# Side-chain chemistry of an antibody Fv designed against UPF0235 protein FHY64_10160

A surface of strands and loops that mixes acidic, basic and small nonpolar residues poses a chemical problem: a binder must cover it closely while compensating the polar groups it removes from water. Here that surface belongs to UPF0235 protein FHY64_10160 from Rhodobacterales, and the binder is an antibody Fv. All structures and binding effects below are model predictions, and experiments might disagree with them.

Target sequence: MPDLSHLAEPGTEIAVRVTPKASRARIELADDGTVKVWVTVSPEGGKANDAVIRQLAKALGVPKTALTLVRGAASRDKVVRLDHSTWRRR

Starting Fv: VH: EVQLVQSGAEVKKPGESLKISCKGSGYPFFNIQIAWVRQMPGKGLEWMGMIFLYKGDTRYSPSFQGQVTISADKSITTAYLQWSSLKASDTAMYYCARVLPVFGNKFDYWGQGTLVTVSS VL: DIVMTQTPLSSPVTLGQPASISCRSSQSFVNSEGDTHLSWLQQRPGQPPRLLIYKVSNRYSGVPDRFSGSGAGTDFTLKISRVEAEDVGVYYCMQTLQTPYTFGGGTKVEIK

Modelled complex:
Amino acid sequence: MPDLSHLAEPGTEIAVRVTPKASRARIELADDGTVKVWVTVSPEGGKANDAVIRQLAKALGVPKTALTLVRGAASRDKVVRLDHSTWRRR
Amino acid sequence: EVQLVQSGAEVKKPGESLKISCKGSGYPFFNIQIAWVRQMPGKGLEWMGMIFLYKGDTRYSPSFQGQVTISADKSITTAYLQWSSLKASDTAMYYCARVLPVFGNKFDYWGQGTLVTVSS
Amino acid sequence: DIVMTQTPLSSPVTLGQPASISCRSSQSFVNSEGDTHLSWLQQRPGQPPRLLIYKVSNRYSGVPDRFSGSGAGTDFTLKISRVEAEDVGVYYCMQTLQTPYTFGGGTKVEIK
Repeated sequence: MPDLSHLAEPGTEIAVRVTPKASRARIELADDGTVKVWVTVSPEGGKANDAVIRQLAKALGVPKTALTLVRGAASRDKVVRLDHSTWRRR
Repeated sequence: EVQLVQSGAEVKKPGESLKISCKGSGYPFFNIQIAWVRQMPGKGLEWMGMIFLYKGDTRYSPSFQGQVTISADKSITTAYLQWSSLKASDTAMYYCARVLPVFGNKFDYWGQGTLVTVSS
Repeated sequence: DIVMTQTPLSSPVTLGQPASISCRSSQSFVNSEGDTHLSWLQQRPGQPPRLLIYKVSNRYSGVPDRFSGSGAGTDFTLKISRVEAEDVGVYYCMQTLQTPYTFGGGTKVEIK
């Protein structure tokens, strides 16, 4: 699990590219600033979206509730916002 | 909402320097690019280059490399386009645009434009 | 450099009739995942460009469904099913796969 906590600025939007049904879960920061996320679950029923949020939250060091999927719910291309909410940066 | 607000119109003489700005507001993105696009009077669009806000790296069109400088100040979410010595042929409208590195590197938000007039 | 060539240069259309704009690239530009990074922009008189279509056929948020994009390989098309007065302006195709990003020369849509 890479440490992406340097991306955890409140209010930021994170560009995400998702690969569903991968053999193993992983996450990496690409050279163009895209966060690539591999999830093992299928894309159906919102399971991939939930897995993406969980992996991103862990890599950023923030609670899952601080992340909102604002674009691309039915797409491999997504935008996730780190909310200004009540969480605190360490 | 996300907005790109550019600095005001400029009237300059050949040989003068100029730095114009493009300020993002709303929730400016750390891992996006800001592109600069020129439109000469009555002409089409030309991609000049872009800056990756995360890393500060720049990419230039070969036509503009060495002609302008693209830079940014992340602390105030602002990108800049700069000339060291303007020419009359630099008279144009200059747009900034957000480039989102997903969804096909789409140019989804555009600034209002900065008109630069260079005349002797 | 990928050269984008648009035709026609000017498209006068009767209000309520369709318009069709062609964009041809000098080479195929498909990424490793099979995506073609082809966009269509609209520039109304006196306004900045705005995004209409991305990745060949995906309508951007807020764009009316009378706008549609299609194509593959080197040949792409923007269609307006029924032209309205607000559709007057210049339309550009653009590739965003590899730098330098490049635009077509533009197609002016006007009401005749």

Residues are numbered sequentially along each chain, not by an antibody numbering scheme. Each round edits the current lead, initially the starting Fv, and is compared with it.

## 1. Light-chain K55Y

Light-chain K55Y, in CDR-L2, is favored by the calculation and is carried forward. Lysine forms a salt bridge with target D77, whereas tyrosine hydrogen-bonds to it. A neutral, more rigid donor may satisfy this carboxylate at a lower cost in desolvation and flexibility.

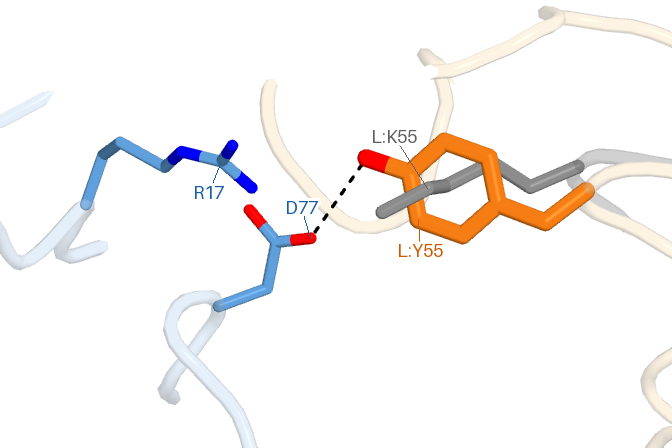
Light-chain K55Y beside target R17 and D77, with the old side chain gray, the new one orange and target residues blue. Each close-up shows one of several predicted models, with close polar atoms joined by dashes; the text counts only contacts that most of the models share.

## 2. Heavy-chain Y27Q and F29V

Heavy-chain Y27Q and F29V, in CDR-H1, give a predicted gain, and both are kept. Neither aromatic residue has a lasting target contact. Glutamine now hydrogen-bonds to the target G11 backbone, and both new side chains lie against target E13. Heavy-chain P28 and F30 also gain backbone-to-backbone hydrogen bonds with E13, although heavy-chain Y54 and F103 lose some packing. The smaller residues plausibly let the loop pair with the target strand, but their contributions cannot be separated.

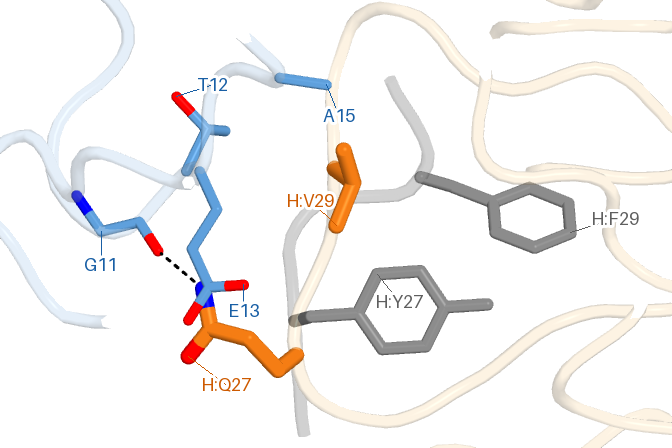
Heavy-chain Y27Q and F29V with target G11, T12, E13 and A15.

## 3. Heavy-chain F103R and light-chain E33K

Heavy-chain F103R with light-chain E33K is strongly disfavored by the calculation, and neither is kept. In the current lead, the CDR-H3 phenylalanine rests against target R71 and D77, while the CDR-L1 glutamate forms salt bridges with target R17 and R76. The variant cannot be placed reliably. Repulsion is a reasonable inference, since both edits introduce positive charge where the target presents arginines.

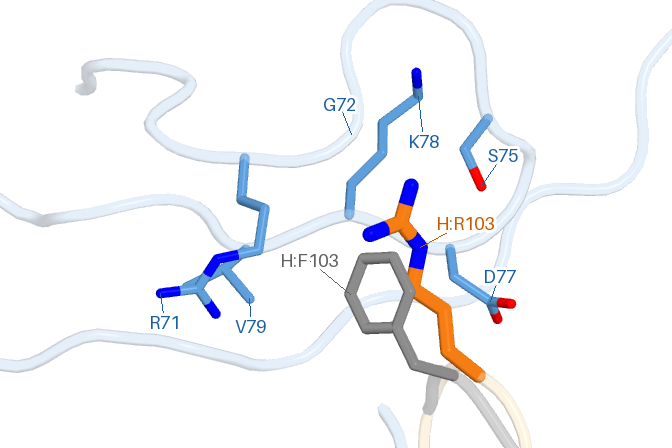
Heavy-chain F103R, laid onto the earlier design's pose, near target R71, G72, D77 and K78.

## 4. Heavy-chain Q27Y and V102T

Combining heavy-chain Q27Y and V102T produces a large predicted loss, so the current lead stands. Tyrosine gives up the glutamine's contacts with target G11 and E13. In CDR-H3, threonine keeps the valine's packing against target A15, V16, R17 and D77, but may bury a hydroxyl without a partner. Heavy-chain R98 also comes near the like-charged target R71. Either edit could be responsible.

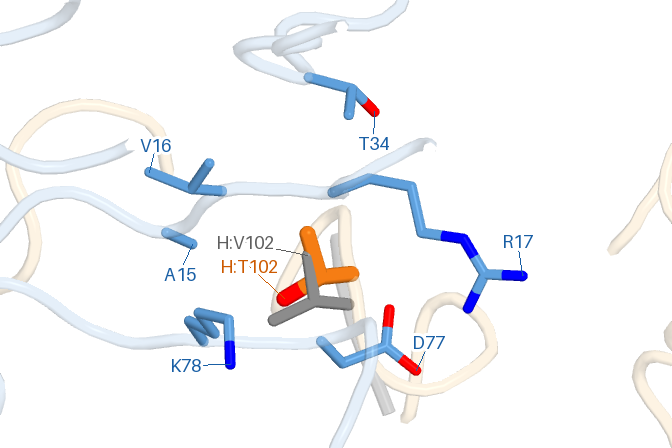
Heavy-chain V102T among target A15, V16, R17 and D77.

## 5. Heavy-chain K55S and P101T

The variant with heavy-chain K55S and P101T is far inferior by the score and is set aside. In CDR-H2, lysine hydrogen-bonds to the backbone of target D31, a residue the shorter serine only grazes. In CDR-H3, threonine still hydrogen-bonds to target T34 but packs against D32 in place of A15. Heavy-chain Q33 also loses its bond to the target D32 backbone. Shorter reach, loss of proline's rigidity, or both may be the cause.

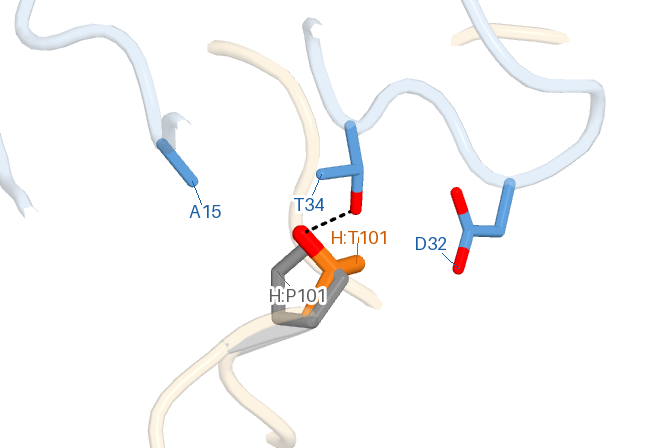
Heavy-chain P101T with target A15, D32 and T34.

## 6. Heavy-chain P28A and N31T

Heavy-chain P28A and N31T are together disfavored by the calculation and are dropped. Alanine contacts target E9 and T12, with its backbone bond shifted from E13 to T12. Asparagine's bonds to the target A15 and G33 backbones give way to a threonine bond to the E13 backbone. Heavy-chain V29 and F30 lose their contacts with E13, suggesting that the pairing between CDR-H1 and the strand is disturbed.

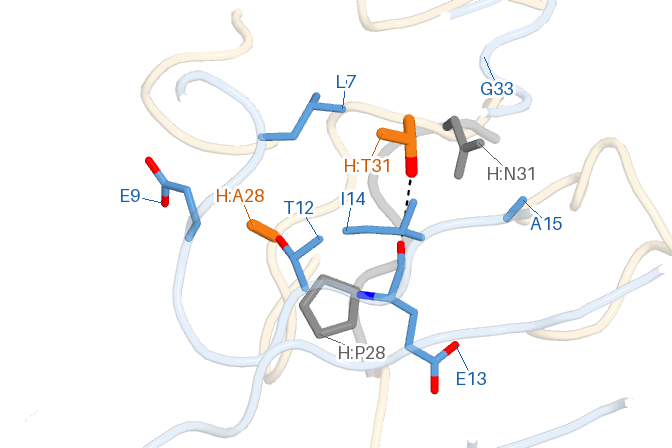
Heavy-chain P28A and N31T near target E9, T12, E13, A15 and G33.

## 7. Heavy-chain P28H

Heavy-chain P28H leaves the score essentially unchanged and is not adopted. Histidine preserves the backbone pairing with target E13 and leans on that residue instead of T12. Heavy-chain Q27 loses its contacts with target G11 and E13, while heavy-chain F30 gains packing against target T12 and I14. These changes may offset one another.

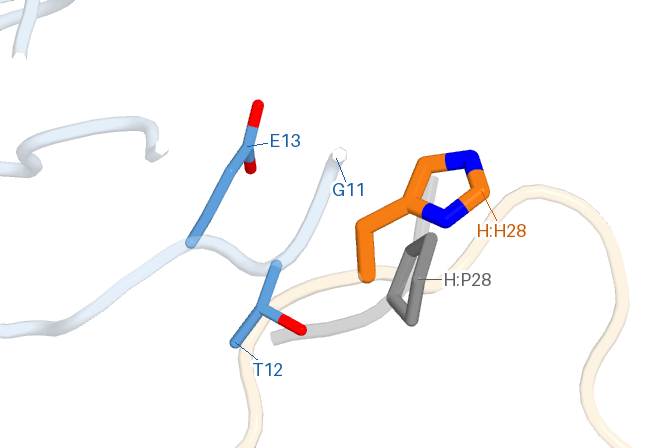
Heavy-chain P28H beside target G11, T12 and E13.

## 8. Heavy-chain P28Y and F30V

With heavy-chain P28Y and F30V, the design is superior by the score and becomes the current lead. Both positions keep their backbone bonds to target E13, with tyrosine against target T12 and valine against L7, like their predecessors. Elsewhere, heavy-chain V29 reaches target I14 and heavy-chain Y54 meets target L29 and G33, while heavy-chain N31 loses its packing against G33. The benefit may come from better seating of neighboring residues, and it cannot be assigned to either edit alone.

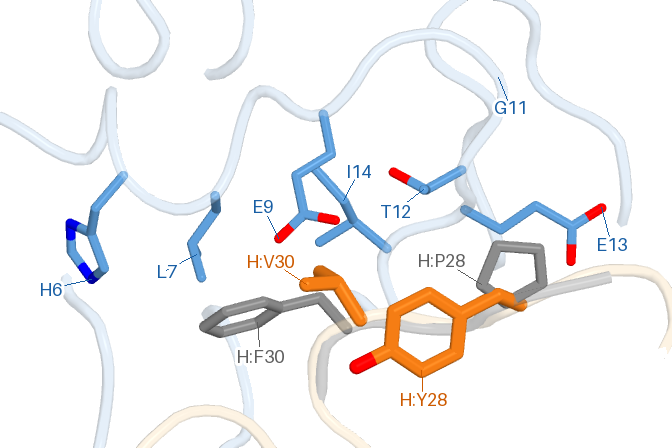
Heavy-chain P28Y and F30V with target L7, T12, E13 and I14.

## 9. Heavy-chain F103K and light-chain E33Q

Pairing heavy-chain F103K with light-chain E33Q brings a large predicted loss, and both are discarded. No dependable model of the complex emerges. Lysine replaces the ring lying against target R71 and D77 with a flexible cation. Glutamine can hydrogen-bond but cannot reproduce glutamate's salt bridges to target R17 and R76. As in round 3, a more positive surface may suit this region poorly.

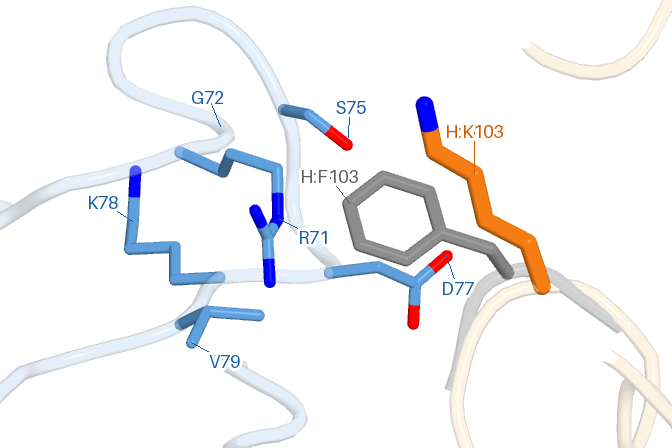
Heavy-chain F103K near target R71, G72, D77 and K78.

## 10. Heavy-chain R59K

Heavy-chain R59K, in CDR-H2, is neutral in the calculation, and the current lead is retained. Arginine only brushes target D31, and lysine makes no persistent contact. A swap that conserves charge at the rim of the interface apparently has little to disturb.

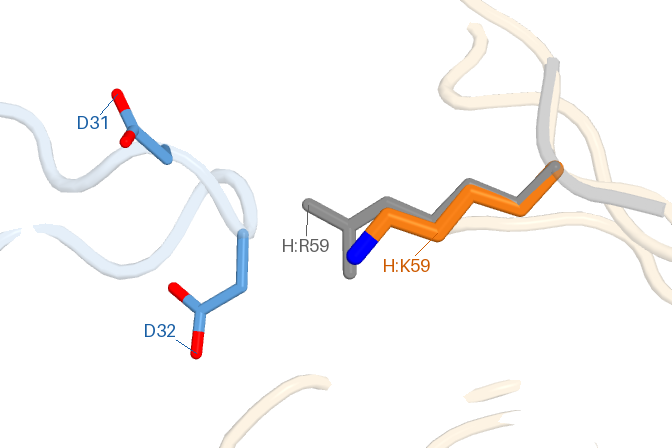
Heavy-chain R59K with target D31 and D32.

## 11. Heavy-chain Q27Y

Heavy-chain Q27Y on its own is inferior by the score and is not kept. The bond to the target G11 backbone and the packing against E13 disappear, and tyrosine finds no stable replacement. Its neighbors also shift, with heavy-chain V29 leaving target I14 and heavy-chain V30 leaving target L7. Because round 7 loses the glutamine's contacts without a net penalty, the preference for glutamine probably involves the fit of the whole loop as well.

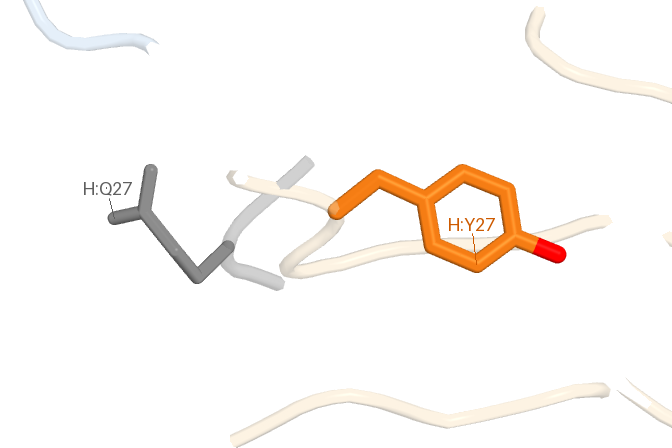
Heavy-chain Q27Y, with the old binder laid onto the new pose and no target residue close enough to be drawn.

## 12. Heavy-chain N31Y

Heavy-chain N31Y is heavily disfavored by the calculation, so asparagine stays. The small amide bridges the backbones of target A15 and G33. Tyrosine instead hydrogen-bonds to target H6 and lies against H6, L7 and G33. Meanwhile, heavy-chain Q27 loses its contacts and heavy-chain Y28 loses its backbone pairing with target E13. The ring appears to gain its own contacts at the expense of the loop's alignment.

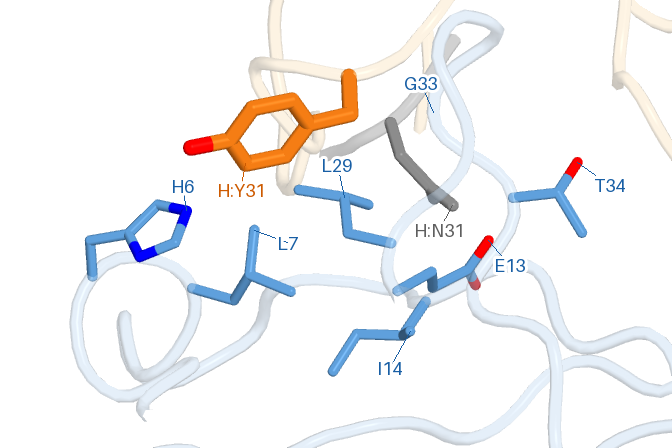
Heavy-chain N31Y among target H6, L7, E13 and G33.

## 13. Heavy-chain K55V and F103V

Heavy-chain K55V and F103V together cause a large predicted loss and are not carried forward. The variant's placement is too uncertain to assign contacts. A valine side chain cannot donate lysine's hydrogen bond to the target D31 backbone, and it offers target R71 and D77 less surface than phenylalanine does. Either deficit could matter, and here added positive charge cannot be the explanation.

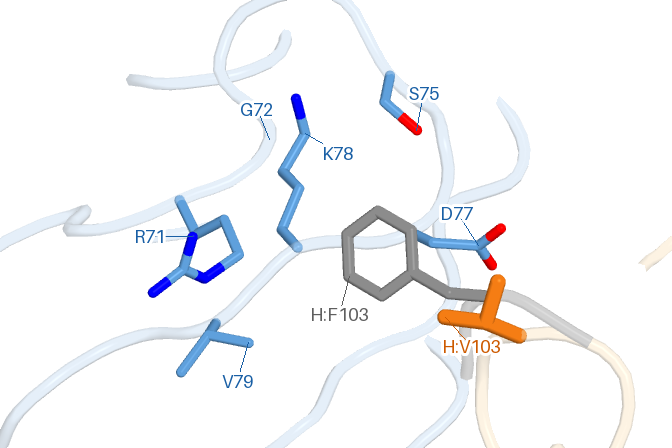
Heavy-chain F103V near target R71, G72, D77 and K78.

## 14. Heavy-chain P101D

Heavy-chain P101D is far inferior by the score, leaving the current lead in place. Proline sits against target A15 and G33, and its backbone hydrogen-bonds to target T34. The aspartate variant yields no trustworthy bound arrangement. Burying a carboxylate close to the acidic target D32 is likely costly, and removing the proline ring may also loosen CDR-H3.

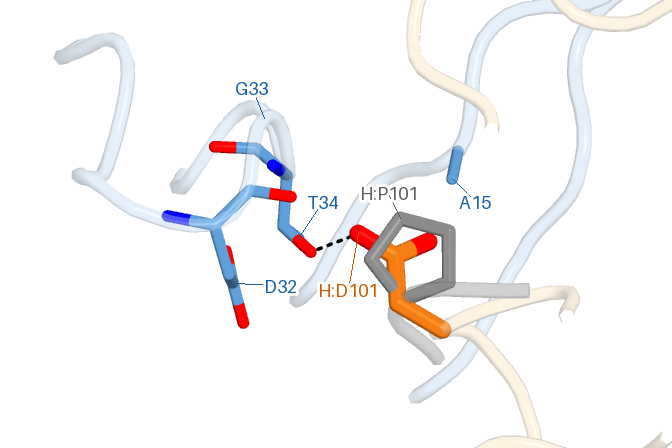
Heavy-chain P101D with target A15, D32, G33 and T34.

## 15. Heavy-chain Y28K and L100Q

For heavy-chain Y28K with L100Q, the result is a predicted loss, and neither is retained. Lysine keeps the backbone pairing with target E13 but moves its packing from T12 to E13. Position 100 in CDR-H3 has only marginal contact as either leucine or glutamine. Heavy-chain Q27 disengages and heavy-chain V29 leaves target I14, which may outweigh a new salt bridge between heavy-chain K55 and target D31. The contacts do not show which edit matters more.

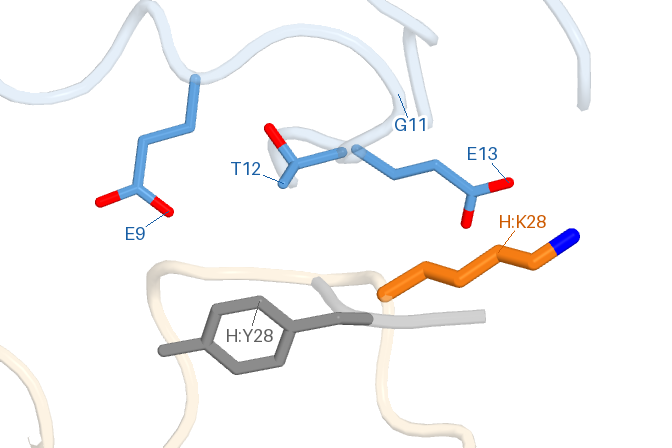
Heavy-chain Y28K beside target E9, G11, T12 and E13.

## 16. Light-chain E33D

Light-chain E33D makes no appreciable predicted difference, and glutamate is retained. Aspartate keeps the salt bridges to target R17 and R76, adds packing against R17 and loses the hydrogen bond to target T19. Negative charge therefore seems to matter more here than side-chain length.

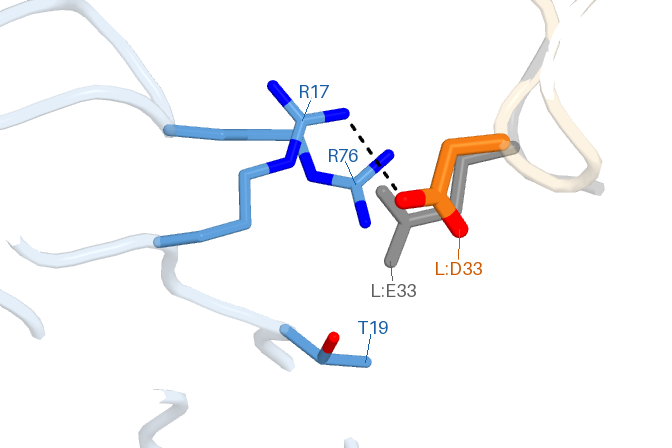
Light-chain E33D with target R17, T19 and R76.

## The best design and what the target wants

The best design is the lead from round 8, which is far superior to the start by the score. It carries light-chain K55Y and heavy-chain Y27Q, P28Y, F29V and F30V, and its interface is predicted with confidence.

Final Fv: VH: EVQLVQSGAEVKKPGESLKISCKGSGQYVVNIQIAWVRQMPGKGLEWMGMIFLYKGDTRYSPSFQGQVTISADKSITTAYLQWSSLKASDTAMYYCARVLPVFGNKFDYWGQGTLVTVSS VL: DIVMTQTPLSSPVTLGQPASISCRSSQSFVNSEGDTHLSWLQQRPGQPPRLLIYYVSNRYSGVPDRFSGSGAGTDFTLKISRVEAEDVGVYYCMQTLQTPYTFGGGTKVEIK

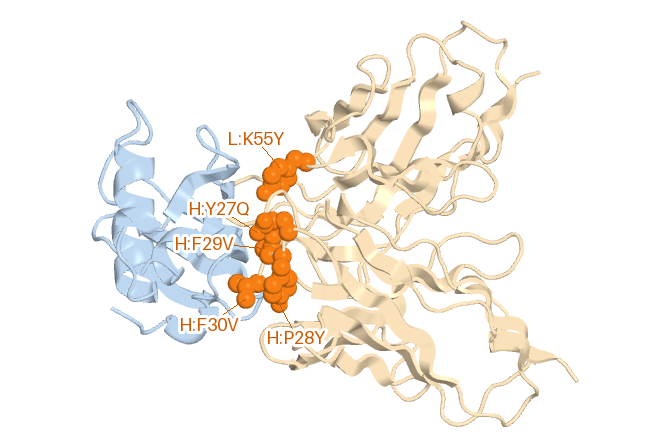
The whole final complex, with the target pale blue, the binder pale orange and side chains that differ from the start shown as orange spheres.

The predictions favor a CDR-H1 that runs along the target strand, with the backbones of heavy-chain positions 28 and 30 bonded to target E13. The preferred loop has glutamine at 27, compact valines at 29 and 30, and asparagine at 31 to link the target A15 and G33 backbones. Position 28 carries tyrosine but allows some variety. Tyrosine at 27, and especially at 31, is best avoided.

In CDR-H3, the calculation prefers nonpolar heavy-chain P101, V102 and F103 across target A15 to R17, R71 and D77. Aspartate at 101 is strongly disfavored on its own. The case for V102 and F103 rests on paired edits, as does that for a long donor at heavy-chain 55 reaching the target D31 backbone. Peripheral heavy-chain 59 accepts arginine or lysine.

On the light chain, the predictions favor tyrosine over lysine at 55, facing target D77, and either acidic residue at 33, facing target R17 and R76. They argue against removing that acid while placing a cation at heavy-chain 103, and against pursuing new side-chain contacts that pull CDR-H1 away from its backbone partners.